# Side-chain changes in a minibinder against glycine cleavage system H protein

The target was a bacterial glycine cleavage system H protein, the lipoyl-bearing carrier that shuttles intermediates during glycine breakdown. The site lay across strands, neighbouring loops and a short helical stretch, and mixed hydrophobic, acidic and small polar side chains.

Target sequence: MADVECPEDLRYTPEHGWVRAGQGLVRIGITAYAEGALGDIVYVALPRLGDRVEAGAVCGELESTTTVSDLYAPLSGVVTARNESLEGSPELVNSDPYGDGWVLEVRPDDPAAVEGLLDAAGYRASITRAG

Starting minibinder, 74 residues: SLKREIRDLFFRWLETGEFPLEDQKRIFGLILMYFRERGIPLSRREKRELREIIFERVDEEALERFLERRIFRQ

The two are predicted to dock like this:
Amino acid sequence: MADVECPEDLRYTPEHGWVRAGQGLVRIGITAYAEGALGDIVYVALPRLGDRVEAGAVCGELESTTTVSDLYAPLSGVVTARNESLEGSPELVNSDPYGDGWVLEVRPDDPAAVEGLLDAAGYRASITRAG
Amino acid sequence: SLKREIRDLFFRWLETGEFPLEDQKRIFGLILMYFRERGIPLSRREKRELREIIFERVDEEALERFLERRIFRQ
């Protein structure tokens, strides 16, 4: 679909992560474009609370009925929360990617790094150019 | 436990003769989770074979053999 929801209040990565910043923490998930491309998510492997993640590095895994995708950390920091609902309900990634389908919260090493991520227009351009 | 959840889903298939897509998706995810928690995640080749067994062929005998050999035998 050419019309992919990309909320204007989020920041994005070329690896199809979204970031919502607030109160010194960031919430992270995958975009509607990514979940649409992957299909039905059946398993999500996430880092543990307290683990460090590094910007641009693989920190987890998403498994669908047909394929596997790496989960990339959008920012460096420490994992402060994981979406425990995804163990019982991984389909939340498909049905509500920007809400209940979130995957991690991270305390970023540098909160200002969020400003270096793509805005919605930049992200839309990135997925259109790749097509 | 993960082993008990996997067993319950598989035996529901054996008892009812029905293996709806929702159960197929759930048992696949539980199997992956089981091996990850034990520190011996399935390889990409093993995952591909398991996907074929569960989603494409829907092969009860093949899944039973996998579960007995890899999970239920201790």

All structures and binding effects described here were computed, and none was measured. Each step changed the binder and was compared with the parent sequence, the best design up to that point.

## Helices 2 and 3 against the strands and loops

Step 1 introduced p.Gly29Ala + p.Arg36Trp into binder helix 2. Gly29 had grazed target Val42 and Tyr43, while Arg36 had rested on target Tyr43 and Ala45. The variant came out behind in the prediction and could not be placed reliably on the target. Added bulk may have crowded the strand surface, although neither change was tested alone.

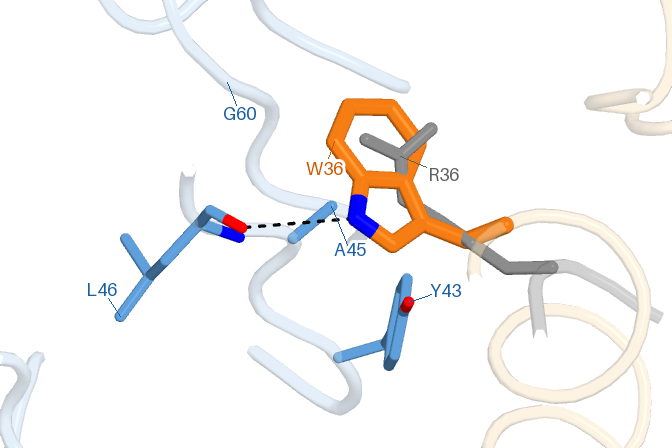
The p.Arg36Trp change near target Tyr43, Ala45, Leu46 and Gly60, with the old side chain gray, the new one orange and target residues blue. The close-ups each come from a single predicted structure, whose polar contacts are dashed; some don't hold up in repeat predictions, and the text doesn't count them.

Step 2 combined p.Lys25Arg + p.Phe55Met. Lys25, in helix 2, had lain against target Asp40, Val42 and Thr65, forming a salt bridge with the aspartate; Phe55, in helix 3, had also met target Thr65. The pair was predicted to impair binding severely, and no dependable complex emerged. Since charge was conserved, side-chain shape probably mattered.

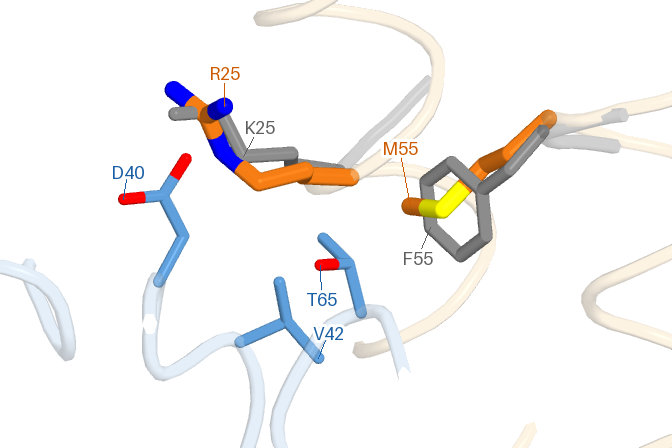
The p.Lys25Arg + p.Phe55Met variant overlaid on the parent pose, beside target Asp40, Val42 and Thr65.

In step 3, p.Met33Arg + p.Arg36Tyr replaced a helix 2 methionine touching target Tyr43 and Glu87 and the arginine over target Tyr43 and Ala45. The variant was about level in silico, so the parent sequence stayed. Both new residues kept those contacts, and Arg33 added a salt bridge to target Glu87, whose benefit may have been offset by the cost of desolvating the charges.

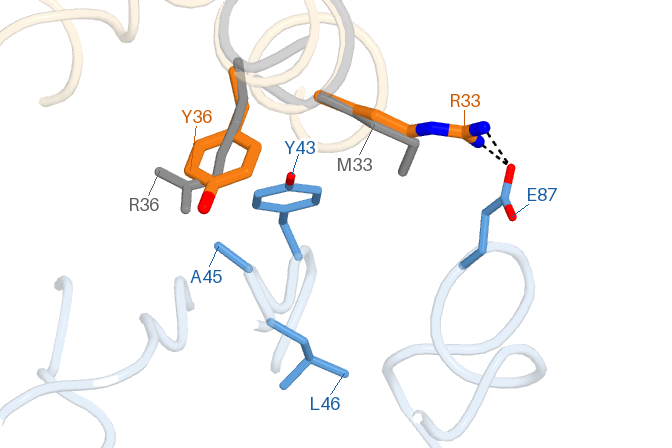
The p.Met33Arg + p.Arg36Tyr changes with target Tyr43, Ala45, Leu46 and Glu87.

Step 4, p.Lys25Trp + p.Arg26Leu, exchanged the lysine paired with target Asp40 and an arginine hydrogen-bonded to the backbone of target Glu87. It underperformed badly in silico. Its position on the target was uncertain, but neither hydrophobic replacement could reproduce the original polar interaction, a plausible cause.

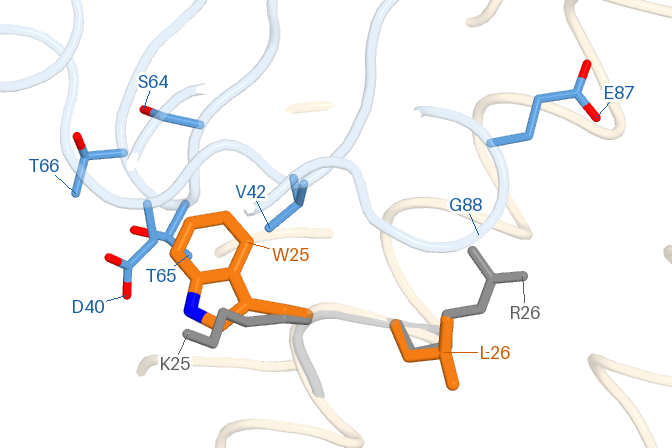
The p.Lys25Trp + p.Arg26Leu variant overlaid on the parent pose, near target Asp40, Val42, Thr65 and Glu87.

Step 5 tested p.Arg26Val + p.Met33Phe. Arg26 had reached the backbone of target Glu87, and Met33 had touched that residue and target Tyr43. These changes were predicted to impair binding. No trustworthy arrangement was obtained, so loss of the arginine's hydrogen bond remained only a possible explanation.

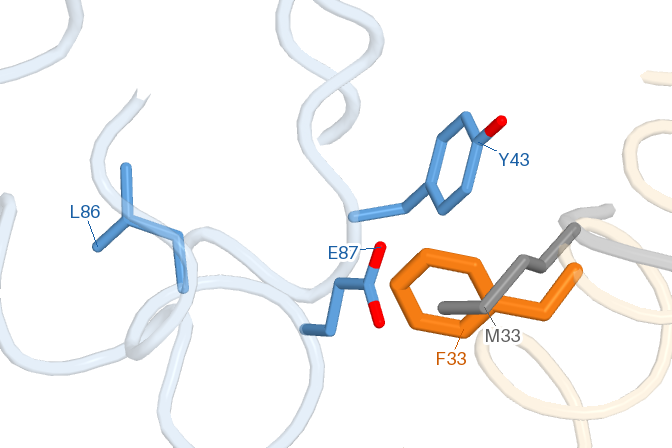
The p.Met33Phe change beside target Tyr43, Leu86 and Glu87.

Step 6 made p.Phe28Ser + p.Phe55Asn, at rings that had covered target Val42 and Thr65, respectively. The design came out far behind in the prediction, without a well-defined binding mode. Small polar residues probably could not replace the nonpolar surface that the rings had supplied.

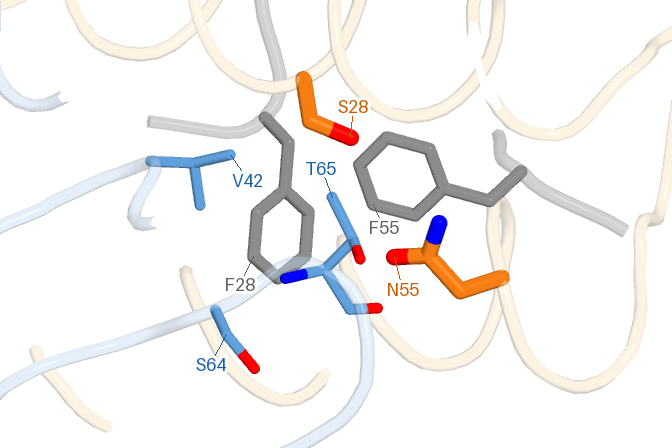
The p.Phe28Ser + p.Phe55Asn changes with target Val42, Ser64 and Thr65.

Step 7 applied p.Met33Gly + p.Arg36Tyr, where Met33 had contacted target Tyr43 and Glu87, and Arg36 target Tyr43 and Ala45. This variant came out ahead in the prediction and became the parent sequence. Tyr36 took over the arginine's contacts, while Gly33 only brushed target Tyr43. Step 3 had also carried Tyr36, so glycine was preferred to arginine at position 33 in this setting, perhaps because it let the helix settle more easily against the target.

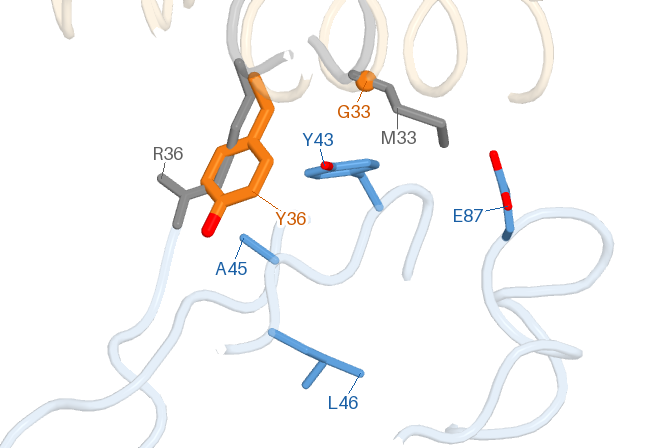
The p.Met33Gly + p.Arg36Tyr changes with target Tyr43, Ala45, Leu46 and Glu87.

Step 8 introduced p.Phe28Leu + p.Glu52Gln. Phe28 had leaned on target Val42, whereas Glu52, in helix 3, had made no lasting target contact. The design outperformed its parent by a wide margin in silico, and both changes were carried forward. Leu28 still met target Val42, and Gln52 remained unengaged. Leucine may have fitted better, or removing a negative charge may have eased repulsion from the acidic site; the contacts did not settle which.

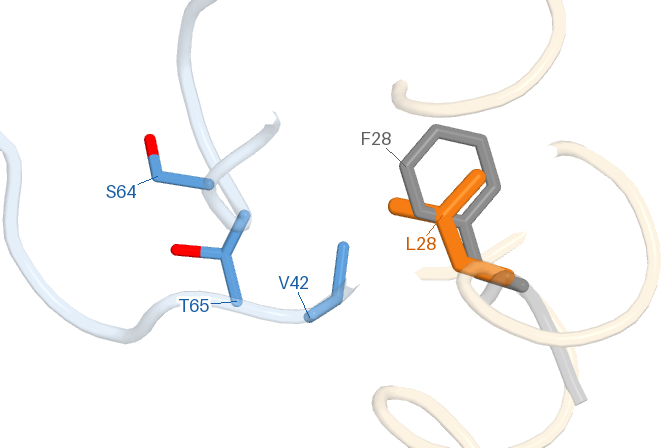
The p.Phe28Leu change beside target Val42, Ser64 and Thr65.

## The Val42 and Tyr43 patch of the target and its rim

In step 9, p.Lys25Arg + p.Phe55Ile altered two residues that had touched target Thr65, the lysine also contacting target Asp40 and Val42. The result fell far behind in the prediction. Arg25 kept the salt bridge and the valine contact but left the threonine, which Ile55 scarcely reached. Binder Arg51 also lost its hydrogen bond to the backbone of target Thr65, suggesting a loosened hold on that loop.

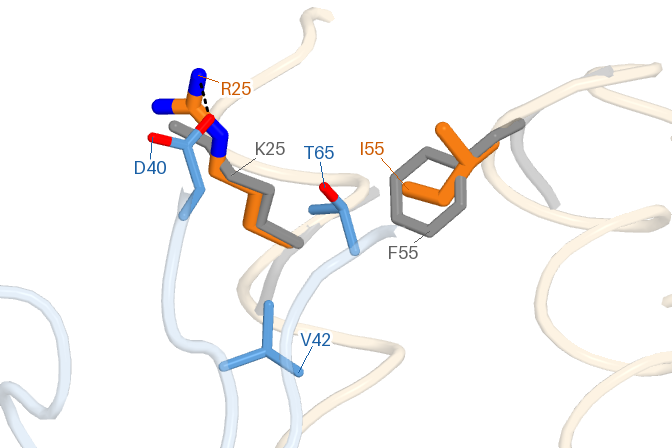
The p.Lys25Arg + p.Phe55Ile changes with target Asp40, Val42 and Thr65.

Step 10 paired p.Arg26Asn + p.Phe55Gln, replacing the hydrogen-bond donor to the backbone of target Glu87 and the ring on target Thr65. Binding was predicted to be greatly impaired, and the complex could not be modelled with confidence. Asparagine may have been too short, and glutamine too polar.

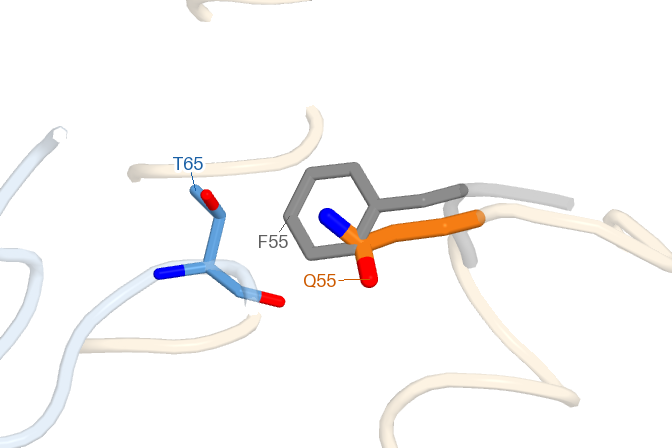
The p.Phe55Gln change beside target Thr65.

Step 11 comprised p.Leu32Glu + p.Arg44Pro. Leu32, in helix 2, had nestled against target Tyr43 and Glu63, while Arg44, in helix 3, had skimmed target Val68. The variant underperformed heavily in silico and had no reliable placement. A carboxylate beside target Glu63 would probably be repelled, and proline could have distorted the helix.

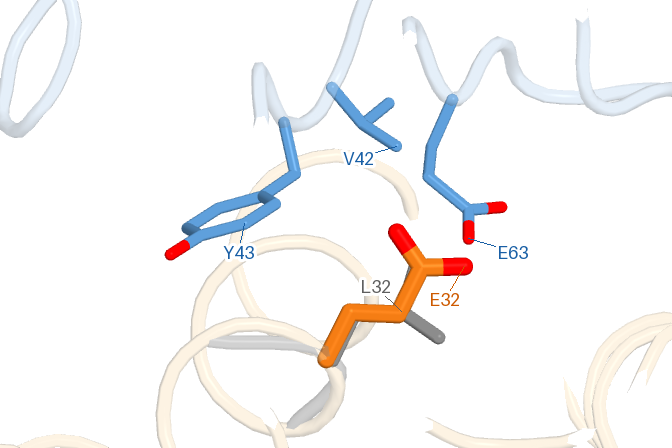
The p.Leu32Glu change overlaid on the parent pose, with target Val42, Tyr43 and Glu63.

Step 12, p.Lys25Tyr + p.Leu28Glu, changed the salt-bridge partner of target Asp40 and the leucine on target Val42. It came out far behind in the prediction, with its orientation unresolved. Removing a positive charge and adding a negative one likely suited neither the aspartate nor the hydrophobic valine.

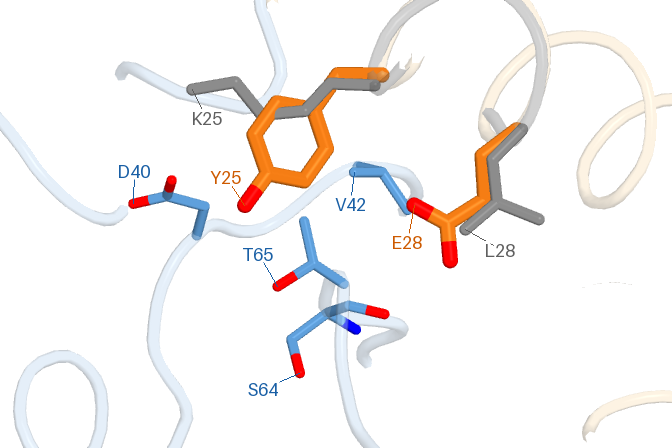
The p.Lys25Tyr + p.Leu28Glu variant overlaid on the parent pose, near target Asp40, Val42, Ser64 and Thr65.

Step 13 made p.Gly29Ala + p.Gly33Arg. Both glycines had lightly touched target Tyr43, and Gly29 also target Val42. The pair was predicted to impair binding sharply. Ala29 added little contact, while Arg33 lay on target Tyr43 and formed a salt bridge with target Glu87. Elsewhere, binder Tyr36 gained a hydrogen bond to the backbone of target Leu46, and binder Arg44 a salt bridge to target Asp70, but binder Arg26 lost its bond to the Glu87 backbone. The new contacts may have reflected a less favourable seating of the helix.

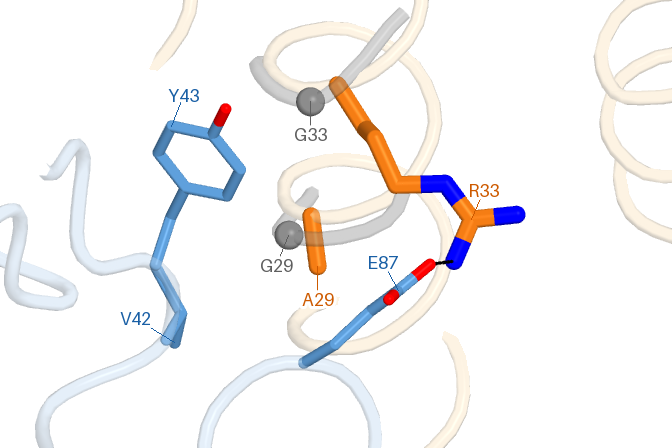
The p.Gly29Ala + p.Gly33Arg changes with target Val42, Tyr43 and Glu87.

## The target's acidic residues and threonine loop

Step 14 tested p.Tyr36Asn + p.Arg51Ser. In the current parent sequence, Tyr36 covered target Tyr43 and Ala45 and hydrogen-bonded to target Glu61 and Glu63. Arg51, in helix 3, formed a salt bridge with target Glu63 and lay along the threonine loop, bonding to the backbone of target Ser64, Thr65 and Thr67. The variant greatly underperformed in silico. Asn36 contacted only target Tyr43, with a hydrogen bond, and Ser51 retained only the bond to target Thr65. Both were apparently too short to reach the glutamates.

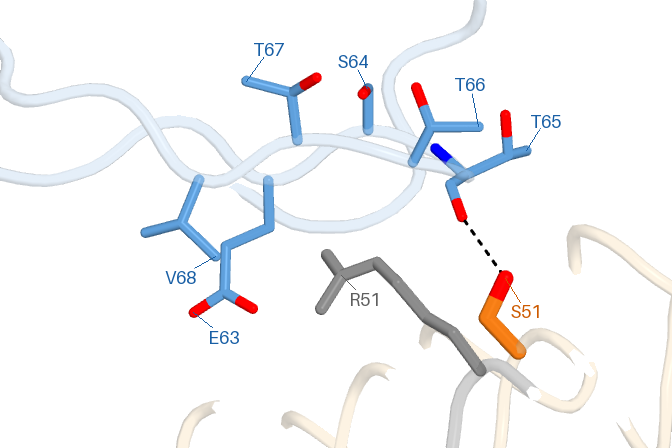
The p.Arg51Ser change along target Glu63 through Val68.

In step 15, p.Arg26Trp + p.Tyr36Phe replaced the arginine bonded to the backbone of target Glu87 and the tyrosine bonded to target Glu61 and Glu63. The prediction put this design far behind. Trp26 rested on target Gly88, and Phe36 kept target Tyr43 and Ala45 but lost both glutamates. This suggested a role for the tyrosine hydroxyl, though its effect could not be separated from the loss of Arg26.

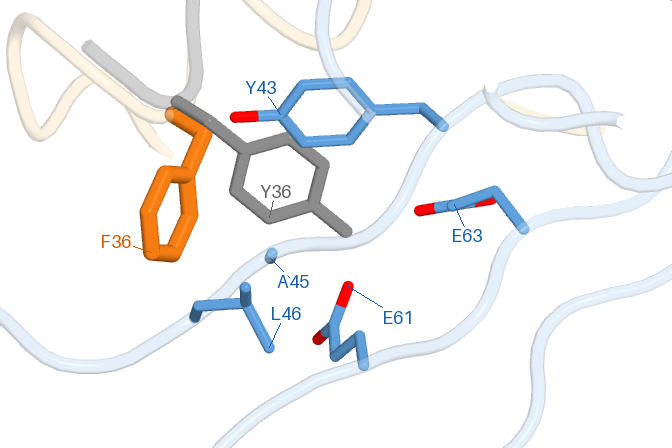
The p.Tyr36Phe change with target Tyr43, Ala45, Leu46, Glu61 and Glu63.

Step 16 combined p.Gly33Phe + p.Arg51Ala, at the glycine next to target Tyr43 and the arginine spanning target Glu63 and the threonine loop. These changes were predicted to impair binding severely, and gave no convincing complex. Alanine could not supply the arginine's polar network, and the ring may have crowded the target tyrosine.

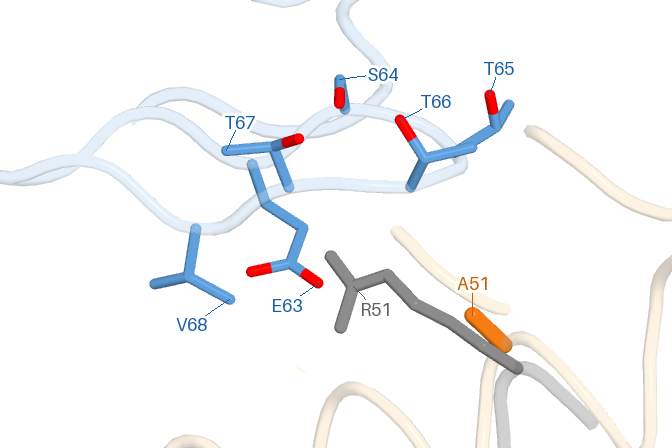
The p.Arg51Ala change along target Glu63 through Val68.

Step 17 applied p.Lys25Tyr + p.Leu28Ser to two residues touching target Val42, the lysine also pairing with target Asp40. It underperformed by a large margin in silico, leaving the binding geometry uncertain. Unlike step 12, it added no acid, so losing the salt bridge and the leucine's packing may have been enough.

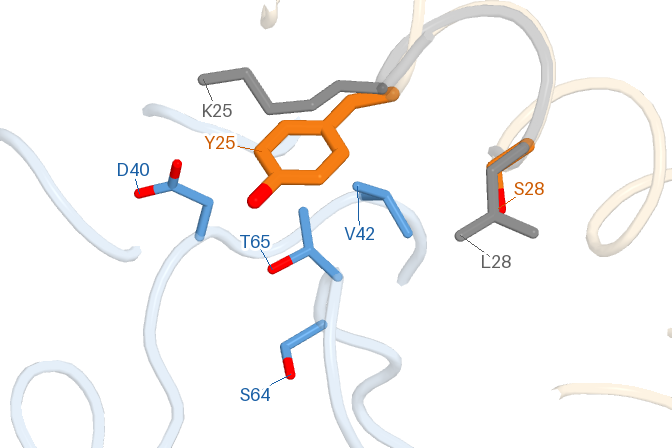
The p.Lys25Tyr + p.Leu28Ser variant overlaid on the parent pose, near target Asp40, Val42, Ser64 and Thr65.

Step 18, p.Tyr36Phe + p.Arg51Val, exchanged two polar partners of target Glu63, which had also engaged target Glu61 and the threonine loop, respectively. The variant came out far behind in the prediction and could not be positioned securely. Neither new side chain could donate a hydrogen bond, which probably left this acidic region poorly complemented.

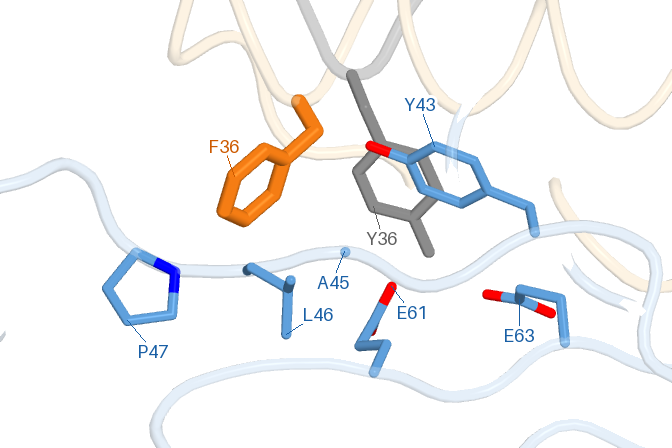
The p.Tyr36Phe change near target Tyr43, Ala45, Glu61 and Glu63.

Step 19 introduced p.Gly33Arg + p.Arg48Gln. Gly33 had just reached target Tyr43, and Arg48, in helix 3, had no persistent target partner. The design underperformed in silico. Gln48 stayed unengaged, while Arg33 met target Tyr43 and formed a salt bridge with target Glu87. As in step 13, binder Arg26 lost its backbone hydrogen bond, suggesting that the two arginines competed around that glutamate.

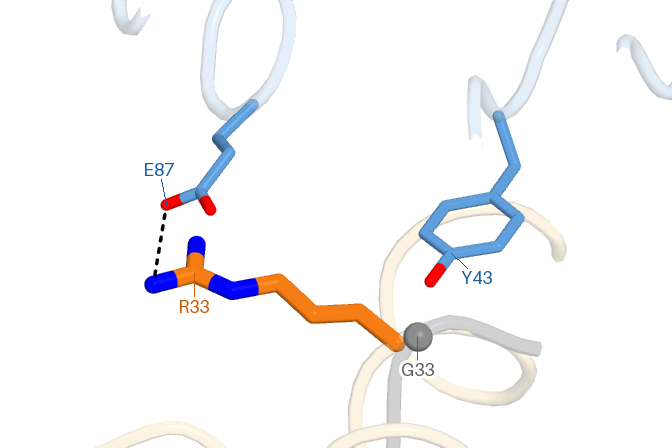
The p.Gly33Arg change beside target Tyr43 and Glu87.

## The interface as a whole

The best design was that of step 8, carrying p.Phe28Leu + p.Met33Gly + p.Arg36Tyr + p.Glu52Gln. It came out far ahead of the starting design in the prediction, with a confidently modelled interface.

Final sequence: SLKREIRDLFFRWLETGEFPLEDQKRILGLILGYFYERGIPLSRREKRELRQIIFERVDEEALERFLERRIFRQ

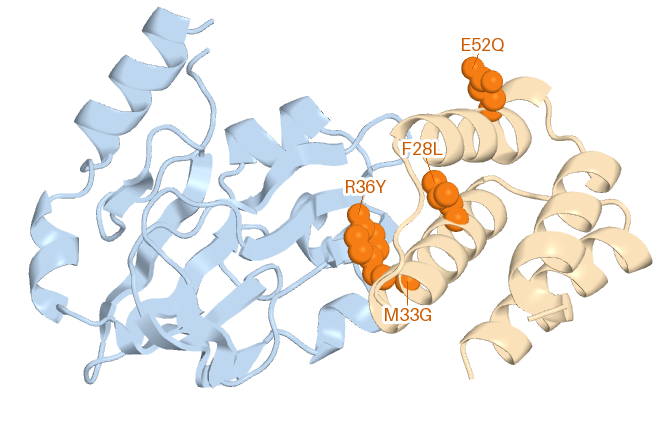
The whole final complex, with the target pale blue, the binder pale orange and side chains differing from the start as orange spheres.

The predictions favoured a compact hydrophobic centre on binder helix 2, with Leu28 on target Val42, Leu32 on target Tyr43, and glycines at positions 29 and 33. Binder Tyr36 joined this centre to the acidic region, offering a ring to target Tyr43 and Ala45 and a hydroxyl to target Glu61 and Glu63.

Around it, they favoured long, positively charged side chains: Lys25 at target Asp40, Arg26 at the backbone of target Glu87, and Arg51 across target Glu63 and the threonine loop, with Phe55 against target Thr65. Binder Lys47 also paired with target Glu61 and Glu63 but was never varied.

Because changes came in pairs, most single-position preferences remained inferences. The predictions disfavoured designs that put acidic or small polar residues in the hydrophobic centre, restored bulk at position 33, removed the Tyr36 hydroxyl, or replaced Lys25, Arg26, Arg51 or Phe55. An extra salt bridge did not by itself signal better predicted binding.